# Tuning a helical minibinder against a DUF427 domain-containing protein

The starting design was a 65-residue minibinder that laid two helices against its target, a DUF427 domain-containing protein.

Target sequence: MNTRRIEPQPGQESVWDYPRPPRLEDSPKHLQIVFNGVTLADTHRAKRVLETSHPPVYYIPPEDIQMEYLVVVTANQGSFCEWKGRAIYYSVVVGEKQAVNAAWSYPNPTPTFAGIKDYLAFYAHLMDACYVDGEQVQPQPGNFYGGWITQDIVGPFKGGAGTWGW

Starting binder sequence: DLEEIRRLIRLITTYTRVLPIVIREYREAGGGWYAEQLFLSIIHRIDTIIDLTKELIEKIKEALQ

The predicted pose of the binder on its target:
Amino acid sequence: MNTRRIEPQPGQESVWDYPRPPRLEDSPKHLQIVFNGVTLADTHRAKRVLETSHPPVYYIPPEDIQMEYLVVVTANQGSFCEWKGRAIYYSVVVGEKQAVNAAWSYPNPTPTFAGIKDYLAFYAHLMDACYVDGEQVQPQPGNFYGGWITQDIVGPFKGGAGTWGW
Amino acid sequence: DLEEIRRLIRLITTYTRVLPIVIREYREAGGGWYAEQLFLSIIHRIDTIIDLTKELIEKIKEALQ
């Protein structure tokens, strides 16, 4: 039994109740991403991946993203996931501002994760703002995971070196 | 029960199987942002294996009651 779990209030989710291996589900929530004055993404058709101890990672369909601002990083493969395959990484460039390695997608996911094929997820700490249903997202700490924290998501959250071995 | 124990063993095996591949990629990456991502992904897998192993111990204890 996980002793770190905090009991969620009505309307909240505990990340310690999320499954392992990760689960993919549809999210009807309104997501927005802003970078250098541009609404980079605006969607009600995201999906999200839920995994024990992590805030949700949202995956946005490319048709709801201003893809002309995304530049594929081709120098190296992205990170590998046993469930989603090898990631492709993107930098975001708007005018003179850029965020290097700010987003990723999975072009060849396993069948279980086929629903996020080519959808993009974003590191909130590299955007000017990310929103879920109008609430500004707090980024998951640690620079590797890309979870989006809102008030309805209860931790504690993995992310930094102090959480290794949790 | 036995089905849950088998599930946990399969998950641990899955995460363990790829570690040598990622370690090799890390050694070949030569530093920088990509090498750091590979390092963190190794830590993530070990972290996950530790968590799954703790869960497996609890399920085995329950099964032996």
């Amino acid at each position: 039994m996980n002793t770190r779990r905090i009991e969620p209030q009505p309307g909240q989710e505990s990340v310690w109740d999320y499954p392992r291996p990760p689960r993919l589900e549809d999210s009807p929530k309104h997501l927005q991403i802003v970078f250098n004055g541009v609404t980079l993404a605006d969607t009600h058709r995201a999906k999200r991946v839920l995994e024990t101890s992590h805030p949700p990672v949202y995956y946005i369909p490319p048709e709801d993203i201003q893809m002309e601002y995304l530049v594929v990083v081709t120098a190296n493969q992205g990170s590998f996931c046993e469930w989603k395959g090898r990631a492709i990484y993107y930098s975001v460039v708007v005018g003179e501002k850029q965020a290097v390695n700010a987003a990723w997608s999975y072009p060849n996911p396993t069948p279980t994760f086929a629903g996020i094929k080519d959808y993009l997820a974003f590191y909130a700490h590299l955007m000017d703002a990310c929103y879920v249903d109008g609430e500004q997202v707090q980024p998951q700490p640690g620079n590797f995971y890309g979870g989006w924290i809102t008030q309805d998501i209860v931790g504690p959250f993995k992310g930094g070196a102090g959480t290794w071995g949790w | 029960d036995l089905e849950e124990i088998r599930r946990l063993i399969r998950l641990i095996t899955t995460y363990t199987r790829v570690l040598p591949i990622v370690i090799r990629e890390y050694r070949e990456a030569g530093g920088g942002w990509y090498a750091e991502q590979l390092f963190l992904s190794i830590i993530h897998r070990i972290d996950t294996i530790i968590d799954l192993t703790k869960e497996l111990i609890e399920k085995i204890k329950e099964a032996l009651q």

However plausible they look, all the structures and binding effects described here were computed, not measured.

On the binder's first helix, L11, T14, Y15 and V18 covered a patch formed by target P21, E82 and W83, while binder E25 paired with target R86. The second helix ran from W33 and Y34, near target Y89 and Q77, past target F144 and on toward target K158 and W164. Along the way, binder R45 formed a salt bridge with target E82. Each mutant was made from, and compared with, the working design, meaning the best one found up to that point.

## The E82 patch and the second helix

The Y15F+V18N+W33R+Y34R mutant was predicted to bind less avidly than the starting design. Binder Y15 had hydrogen-bonded to target W83, V18 had touched target E82, and the rings at 33 and 34 had rested on target Y89, N101, Q77 and G78. The mutant could not be placed reliably, so no single substitution could be blamed.

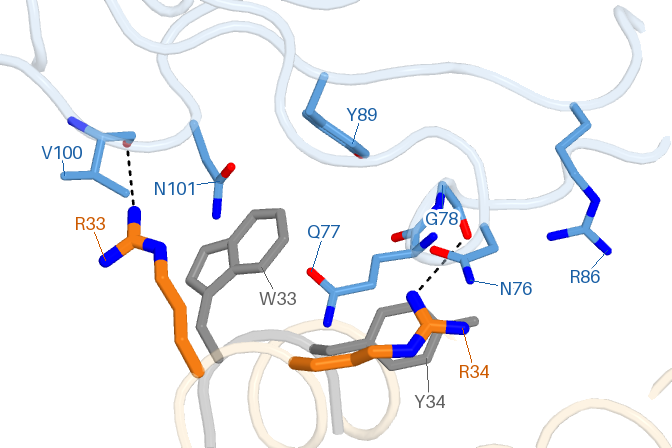
Y34R and W33R are shown near target Q77, Y89 and N101, with old side chains in gray, new ones in orange and target residues in blue. The close-ups each come from a single predicted structure, whose polar contacts are dashed; some don't hold up in repeat predictions, and the text doesn't count them.

Modelling suggested that Y34Q left recognition of the target about the same, and it was not kept. Glutamine retained the tyrosine's contact with target Q77 but not with G78, so the tyrosine seemed to offer little advantage there.

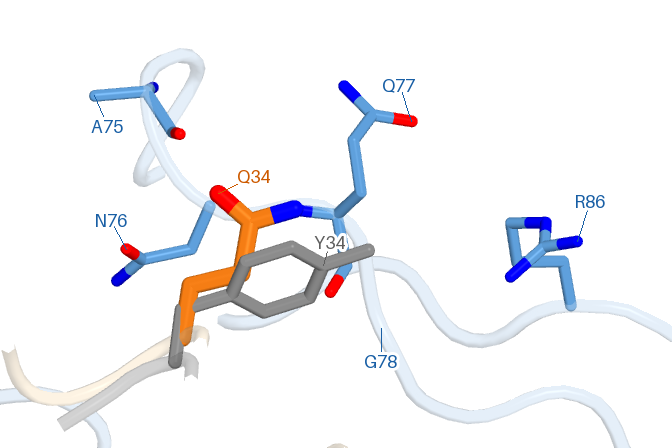
Y34Q is shown beside target N76, Q77 and G78.

The binder with L11Y+Y34R+L40K+R45I fell far short of the working design in the prediction. Besides changing position 34, it replaced leucines that had lain against target P21, W83 and F144, and removed the arginine that paired with target E82. No dependable binding arrangement emerged to show what the new residues did.

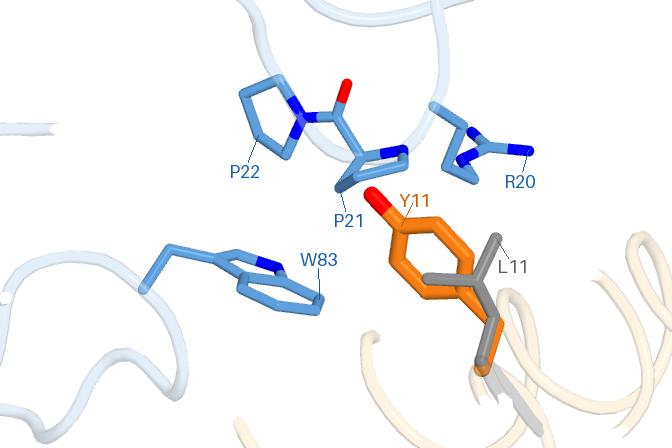
L11Y is shown near target R20, P21 and W83, with the mutant laid onto the earlier design's pose.

## Around target W164, F144 and K158

The I43D mutant was expected to bind less avidly than the working design. Binder I43 had leaned on target W164, and with aspartate the binder's position became uncertain. A short, charged side chain was probably a poor partner for the largely nonpolar indole ring.

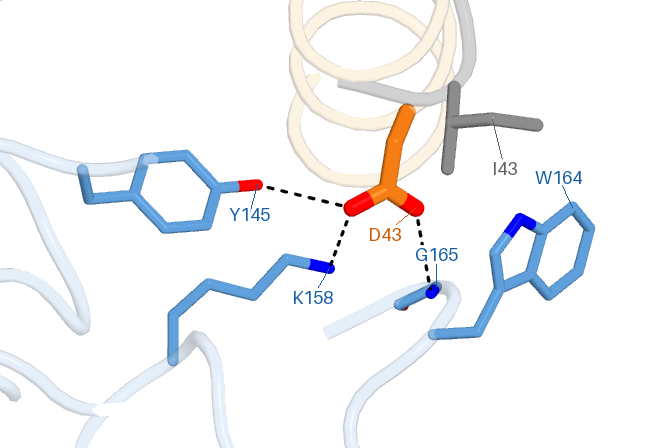
I43D is shown with target Y145, K158 and W164.

The calculations suggested that V18N+Q37R+S41D+R45I hindered recognition. Binder V18 and R45 had both met target E82, while S41 had sat against target F144 and Q37 had only grazed it. Without a trustworthy structure for the mutant, the cause remained open.

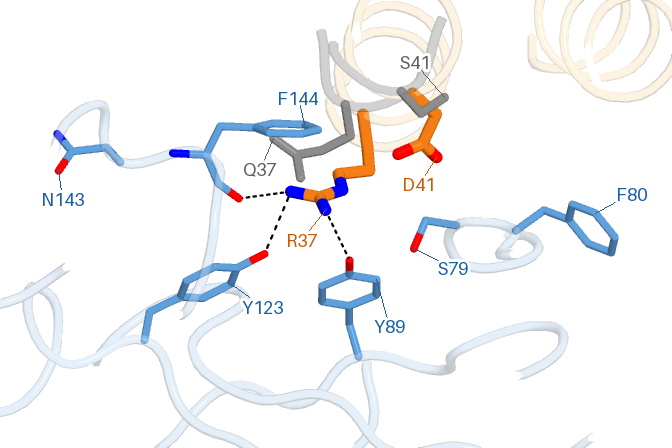
Q37R and S41D are shown among target F80, Y89, Y123 and F144.

The binder with H44D+D47G was predicted to outbind the starting design, and it became the working design. Binder H44 had contacted target F144 and Y145, while D47 had supplied a salt bridge to target K158. Now D44 took over that bridge and preserved the hydrogen bond to target Y145, leaving G47 only faintly in contact.

Elsewhere, binder Q37 and D51 settled against target F144 and W166, respectively, while binder F39 and S41 drew away from target W164 and F144. Moving the acid one helical turn may have helped, but the effects of the two substitutions could not be separated.

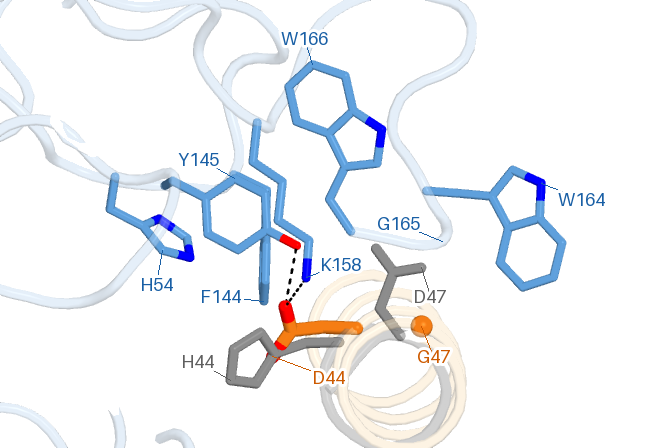
H44D and D47G are shown with target Y145, K158, W164 and G165.

The Q37K+G47D mutant was computed to bind less avidly than this new working design. Binder K37 kept the contact with target F144, reached target Y89 and hydrogen-bonded to target Y123. The restored D47 engaged target K158 and the backbone of G165. These favorable-looking contacts did not explain the decline, a warning against judging a design by its contacts alone.

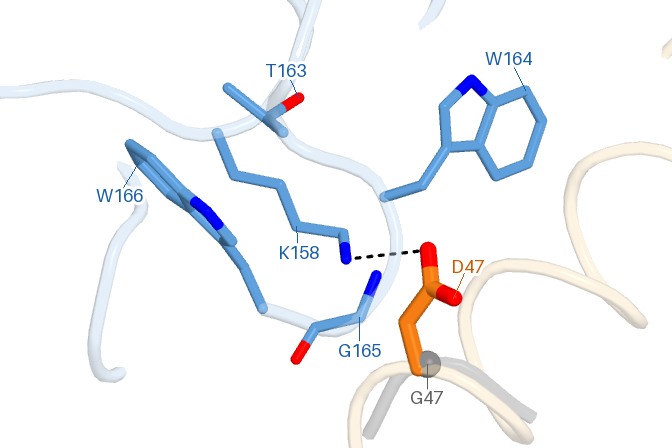
G47D is shown near target K158, W164 and G165.

Modelling suggested that S41G enhanced recognition, and it was carried forward. Serine and glycine both merely brushed target F144, so the contacts offered no clear reason. Glycine usually costs a helix some stability, but here it may have left more room for the target's ring.

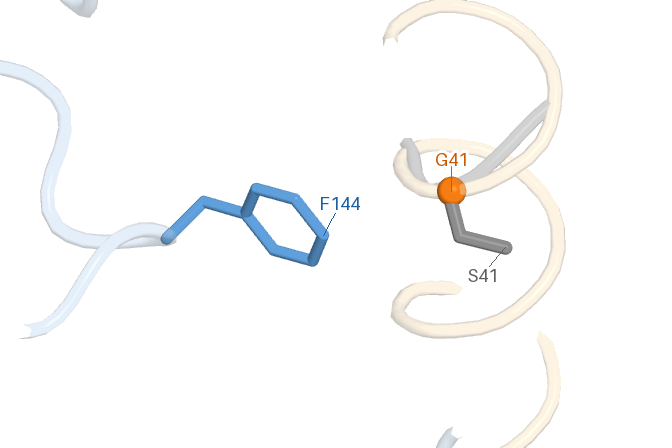
S41G is shown beside target F144.

## The Y89 surface and its neighbors

The binder with Y34F outbound the working design in the prediction and replaced it. Tyrosine had rested on target Q77 and G78, whereas phenylalanine lay against target N76, G78 and Y89. Losing the hydroxyl plausibly let the ring settle beside an aromatic partner, which neither tyrosine nor glutamine had done.

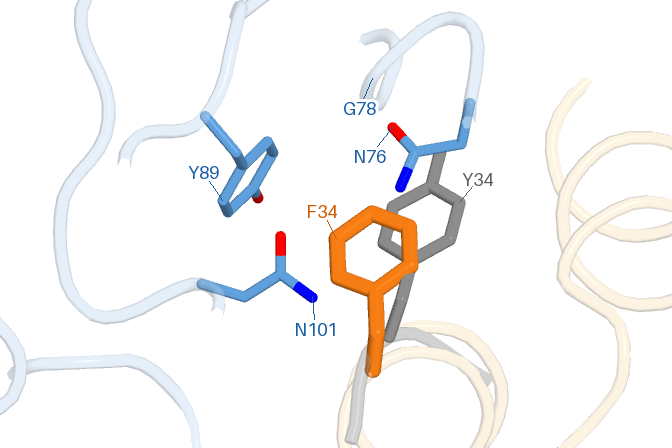
Y34F is shown with target N76, G78, Y89 and N101, with the old binder laid onto the new pose.

The E25D+Q37K+L40M+G47D mutant was predicted to bind more avidly, and all four substitutions entered the working design. Binder D25 preserved the links to target R86 and the F80 backbone. Where Q37 had by then made only glancing contact, K37 hydrogen-bonded to target Y89 and Y123 and lay along F144. The flexible M40 spanned target F144 and W164, whereas leucine had reached only the former.

Binder D47 regained the salt bridge to target K158 as D44 lost it, and binder T48 gave up hydrogen bonds to target K158 and W166. Q37K+G47D had been unfavorable earlier, so either the accompanying substitutions outweighed that pair or the changed surroundings suited it better.

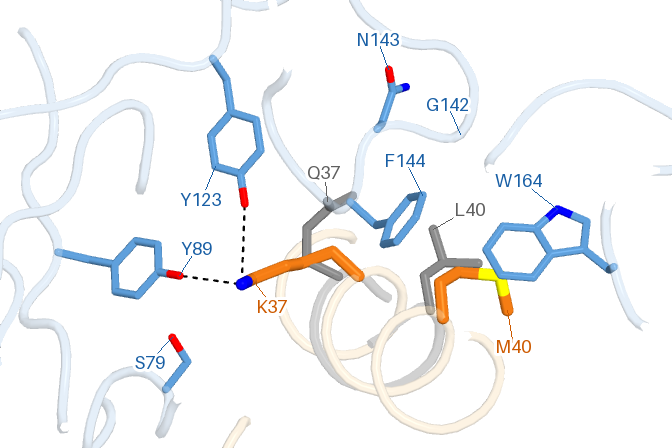
Q37K and L40M are shown among target Y89, Y123, F144 and W164.

The model indicated that V18N+F34R+K37R+G41D greatly hindered recognition. New hydrogen bonds did form, from binder N18 to target E82 and from the arginines to the target backbone at N76 and N143. However, positions 34 and 37 both lost target Y89, and binder R34 came close to the like charge of target R86. That repulsion may have contributed, as may the loss of binder Y15's hydrogen bond to target E51. Binder D41 made little contact.

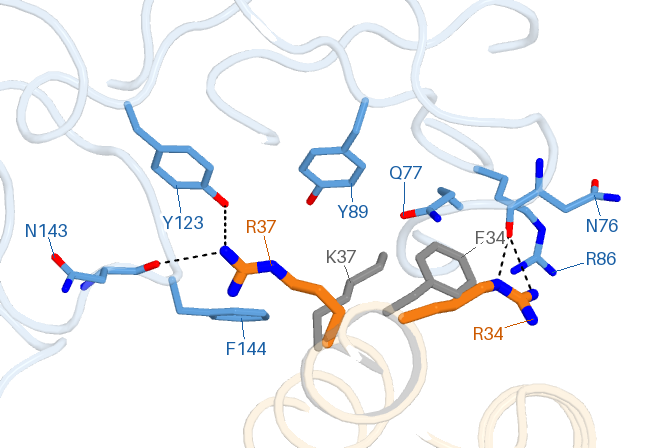
K37R and F34R are shown near target N76, R86, Y123 and N143, with the old binder laid onto the new pose.

## Target H54, W83 and S79

The binder with E28T+D44A was predicted to underperform the working design. Position 28 hardly reached target Q77 in either form. Binder D44 had hydrogen-bonded to target H54 and touched F144 and K158, while alanine met only target Y145. Losing that polar side chain seemed the likelier cause, though binder K37 also lost its hydrogen bond to target Y123.

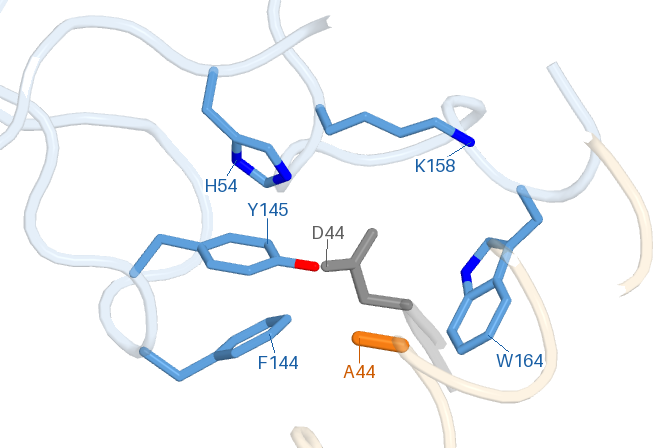
D44A is shown with target H54, F144, Y145 and K158.

The Y15F+D25Q+E28L+W33A mutant was expected to bind far less avidly. Binder F15 stayed against target E82 and W83 but lacked the hydroxyl that had bonded to target E51 and W83. Neutral Q25 lost the salt bridge to target R86, and A33 vacated the target surface at V100, N101, Y123 and L126. Binder L28 remained peripheral. Any of these losses could have mattered.

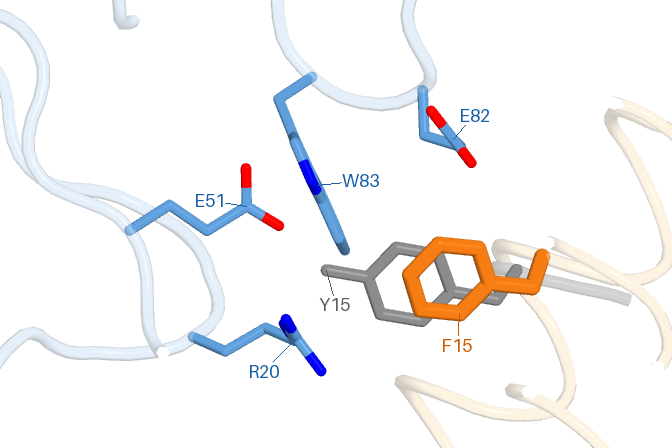
Y15F is shown among target R20, E51, E82 and W83.

Modelling suggested that L38F hindered recognition. Leucine had touched target S79; phenylalanine also reached target G78, but binder F34 lost its own contact there. The larger ring may have crowded a well-placed neighbor.

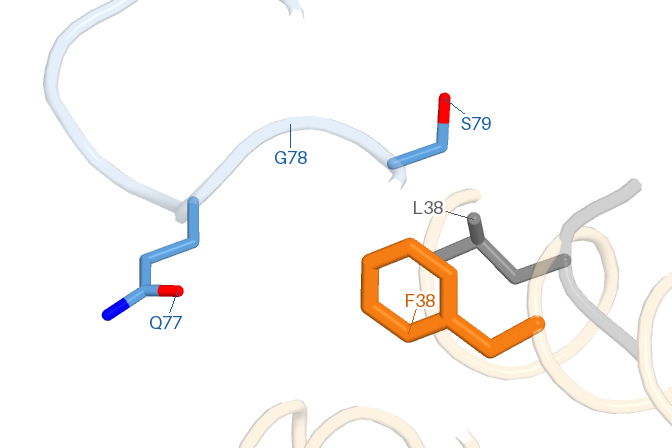
L38F is shown beside target Q77, G78 and S79.

## Between target F80, E82 and F144

The binder with R45V was computed to underperform the working design by a wide margin. Arginine had hydrogen-bonded to the backbone of target F80 and paired with target E82, and without it no reliable complex emerged. This lone substitution isolated the position's importance, which probably lay in a reach and positive charge that valine lacked.

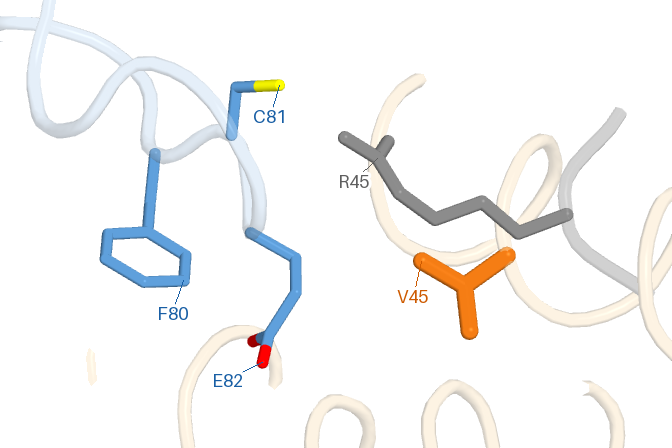
R45V is shown with target F80, C81 and E82.

The T14V+I21V+K37L+G41L mutant was predicted to bind less avidly. Both valines retained their predecessors' contacts, and binder L41 pressed against target F144. Binder L37, however, could not hydrogen-bond to target Y89 and Y123, and R45 fitted less closely against target E82. The added nonpolar contact apparently did not make up for these losses.

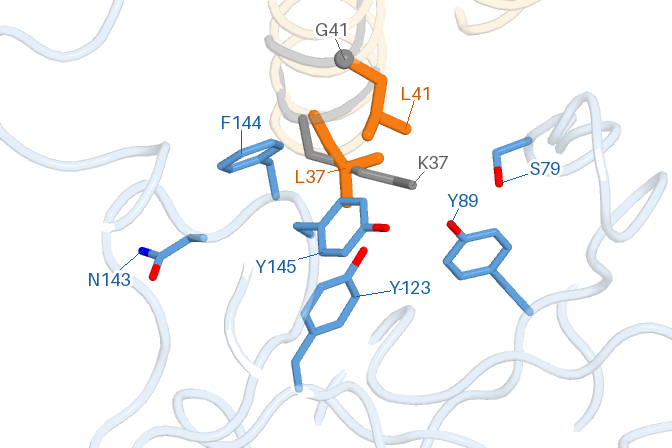
K37L and G41L are shown near target Y89, Y123 and F144.

The calculations suggested that R7K+V18A+M40S+R45P severely hindered recognition. Binder A18 still met target F80 and E82, but K7 lost the hydrogen bond to the backbone of target R20, S40 fell short of target W164, and P45 made no lasting contact. Proline may also have distorted the helix.

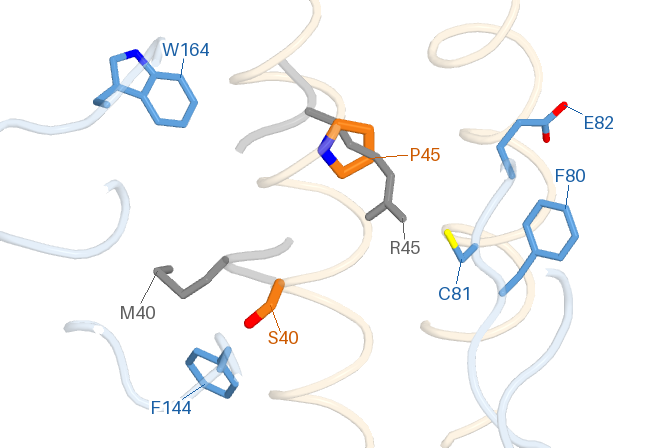
M40S and R45P are shown with target F80, E82, F144 and W164.

The binder with I21Q+G41D+R45L+D47E trailed far behind the working design in the prediction and could not be positioned with confidence. Binder I21 had rested on target F80, G41 had skimmed target F144, and D47 had paired with target K158. Given the R45V result, losing the arginine was a likely contributor.

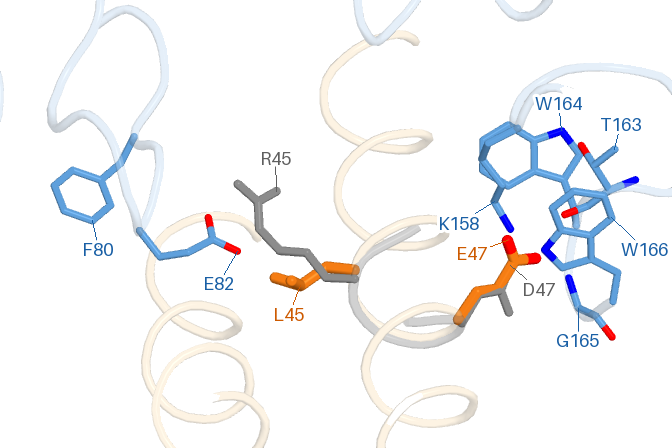
D47E and R45L are shown near target F80, E82, K158 and G165, with the mutant laid onto the earlier design's pose.

## The whole interface

The best design overall carried E25D+Y34F+Q37K+L40M+S41G+H44D, with position 47 back at its original aspartate. It was predicted to bind far better than the starting design, and its interface was modelled with confidence.

Final binder sequence: DLEEIRRLIRLITTYTRVLPIVIRDYREAGGGWFAEKLFMGIIDRIDTIIDLTKELIEKIKEALQ

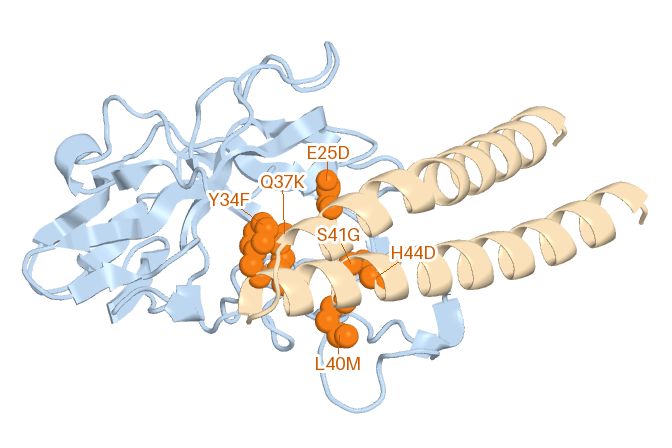
The final complex is shown with the target in pale blue, the binder in pale orange and the side chains that differ from the start as orange spheres.

The predictions favored a binder with arginine at 45, reaching target E82 and the F80 backbone. Single substitutions also supported phenylalanine at 34 beside target Y89, glycine at 41 near target F144, leucine over a bulkier ring at 38, and nonpolar isoleucine at 43 against target W164.

Evidence from combined substitutions was less direct. It favored lysine at 37 for target Y89 and Y123, methionine at 40 for target F144 and W164, and aspartates at 25, 44 and 47 for target R86, H54 and K158, respectively. It also favored retaining binder Y15 and W33, whose aromatic contacts came with hydrogen bonds.

The predictions disfavored replacing binder R45, putting an acid at 43, crowding binder F34 and, less certainly, bringing a positive charge near target R86. Extra contacts alone were no guarantee of better predicted binding.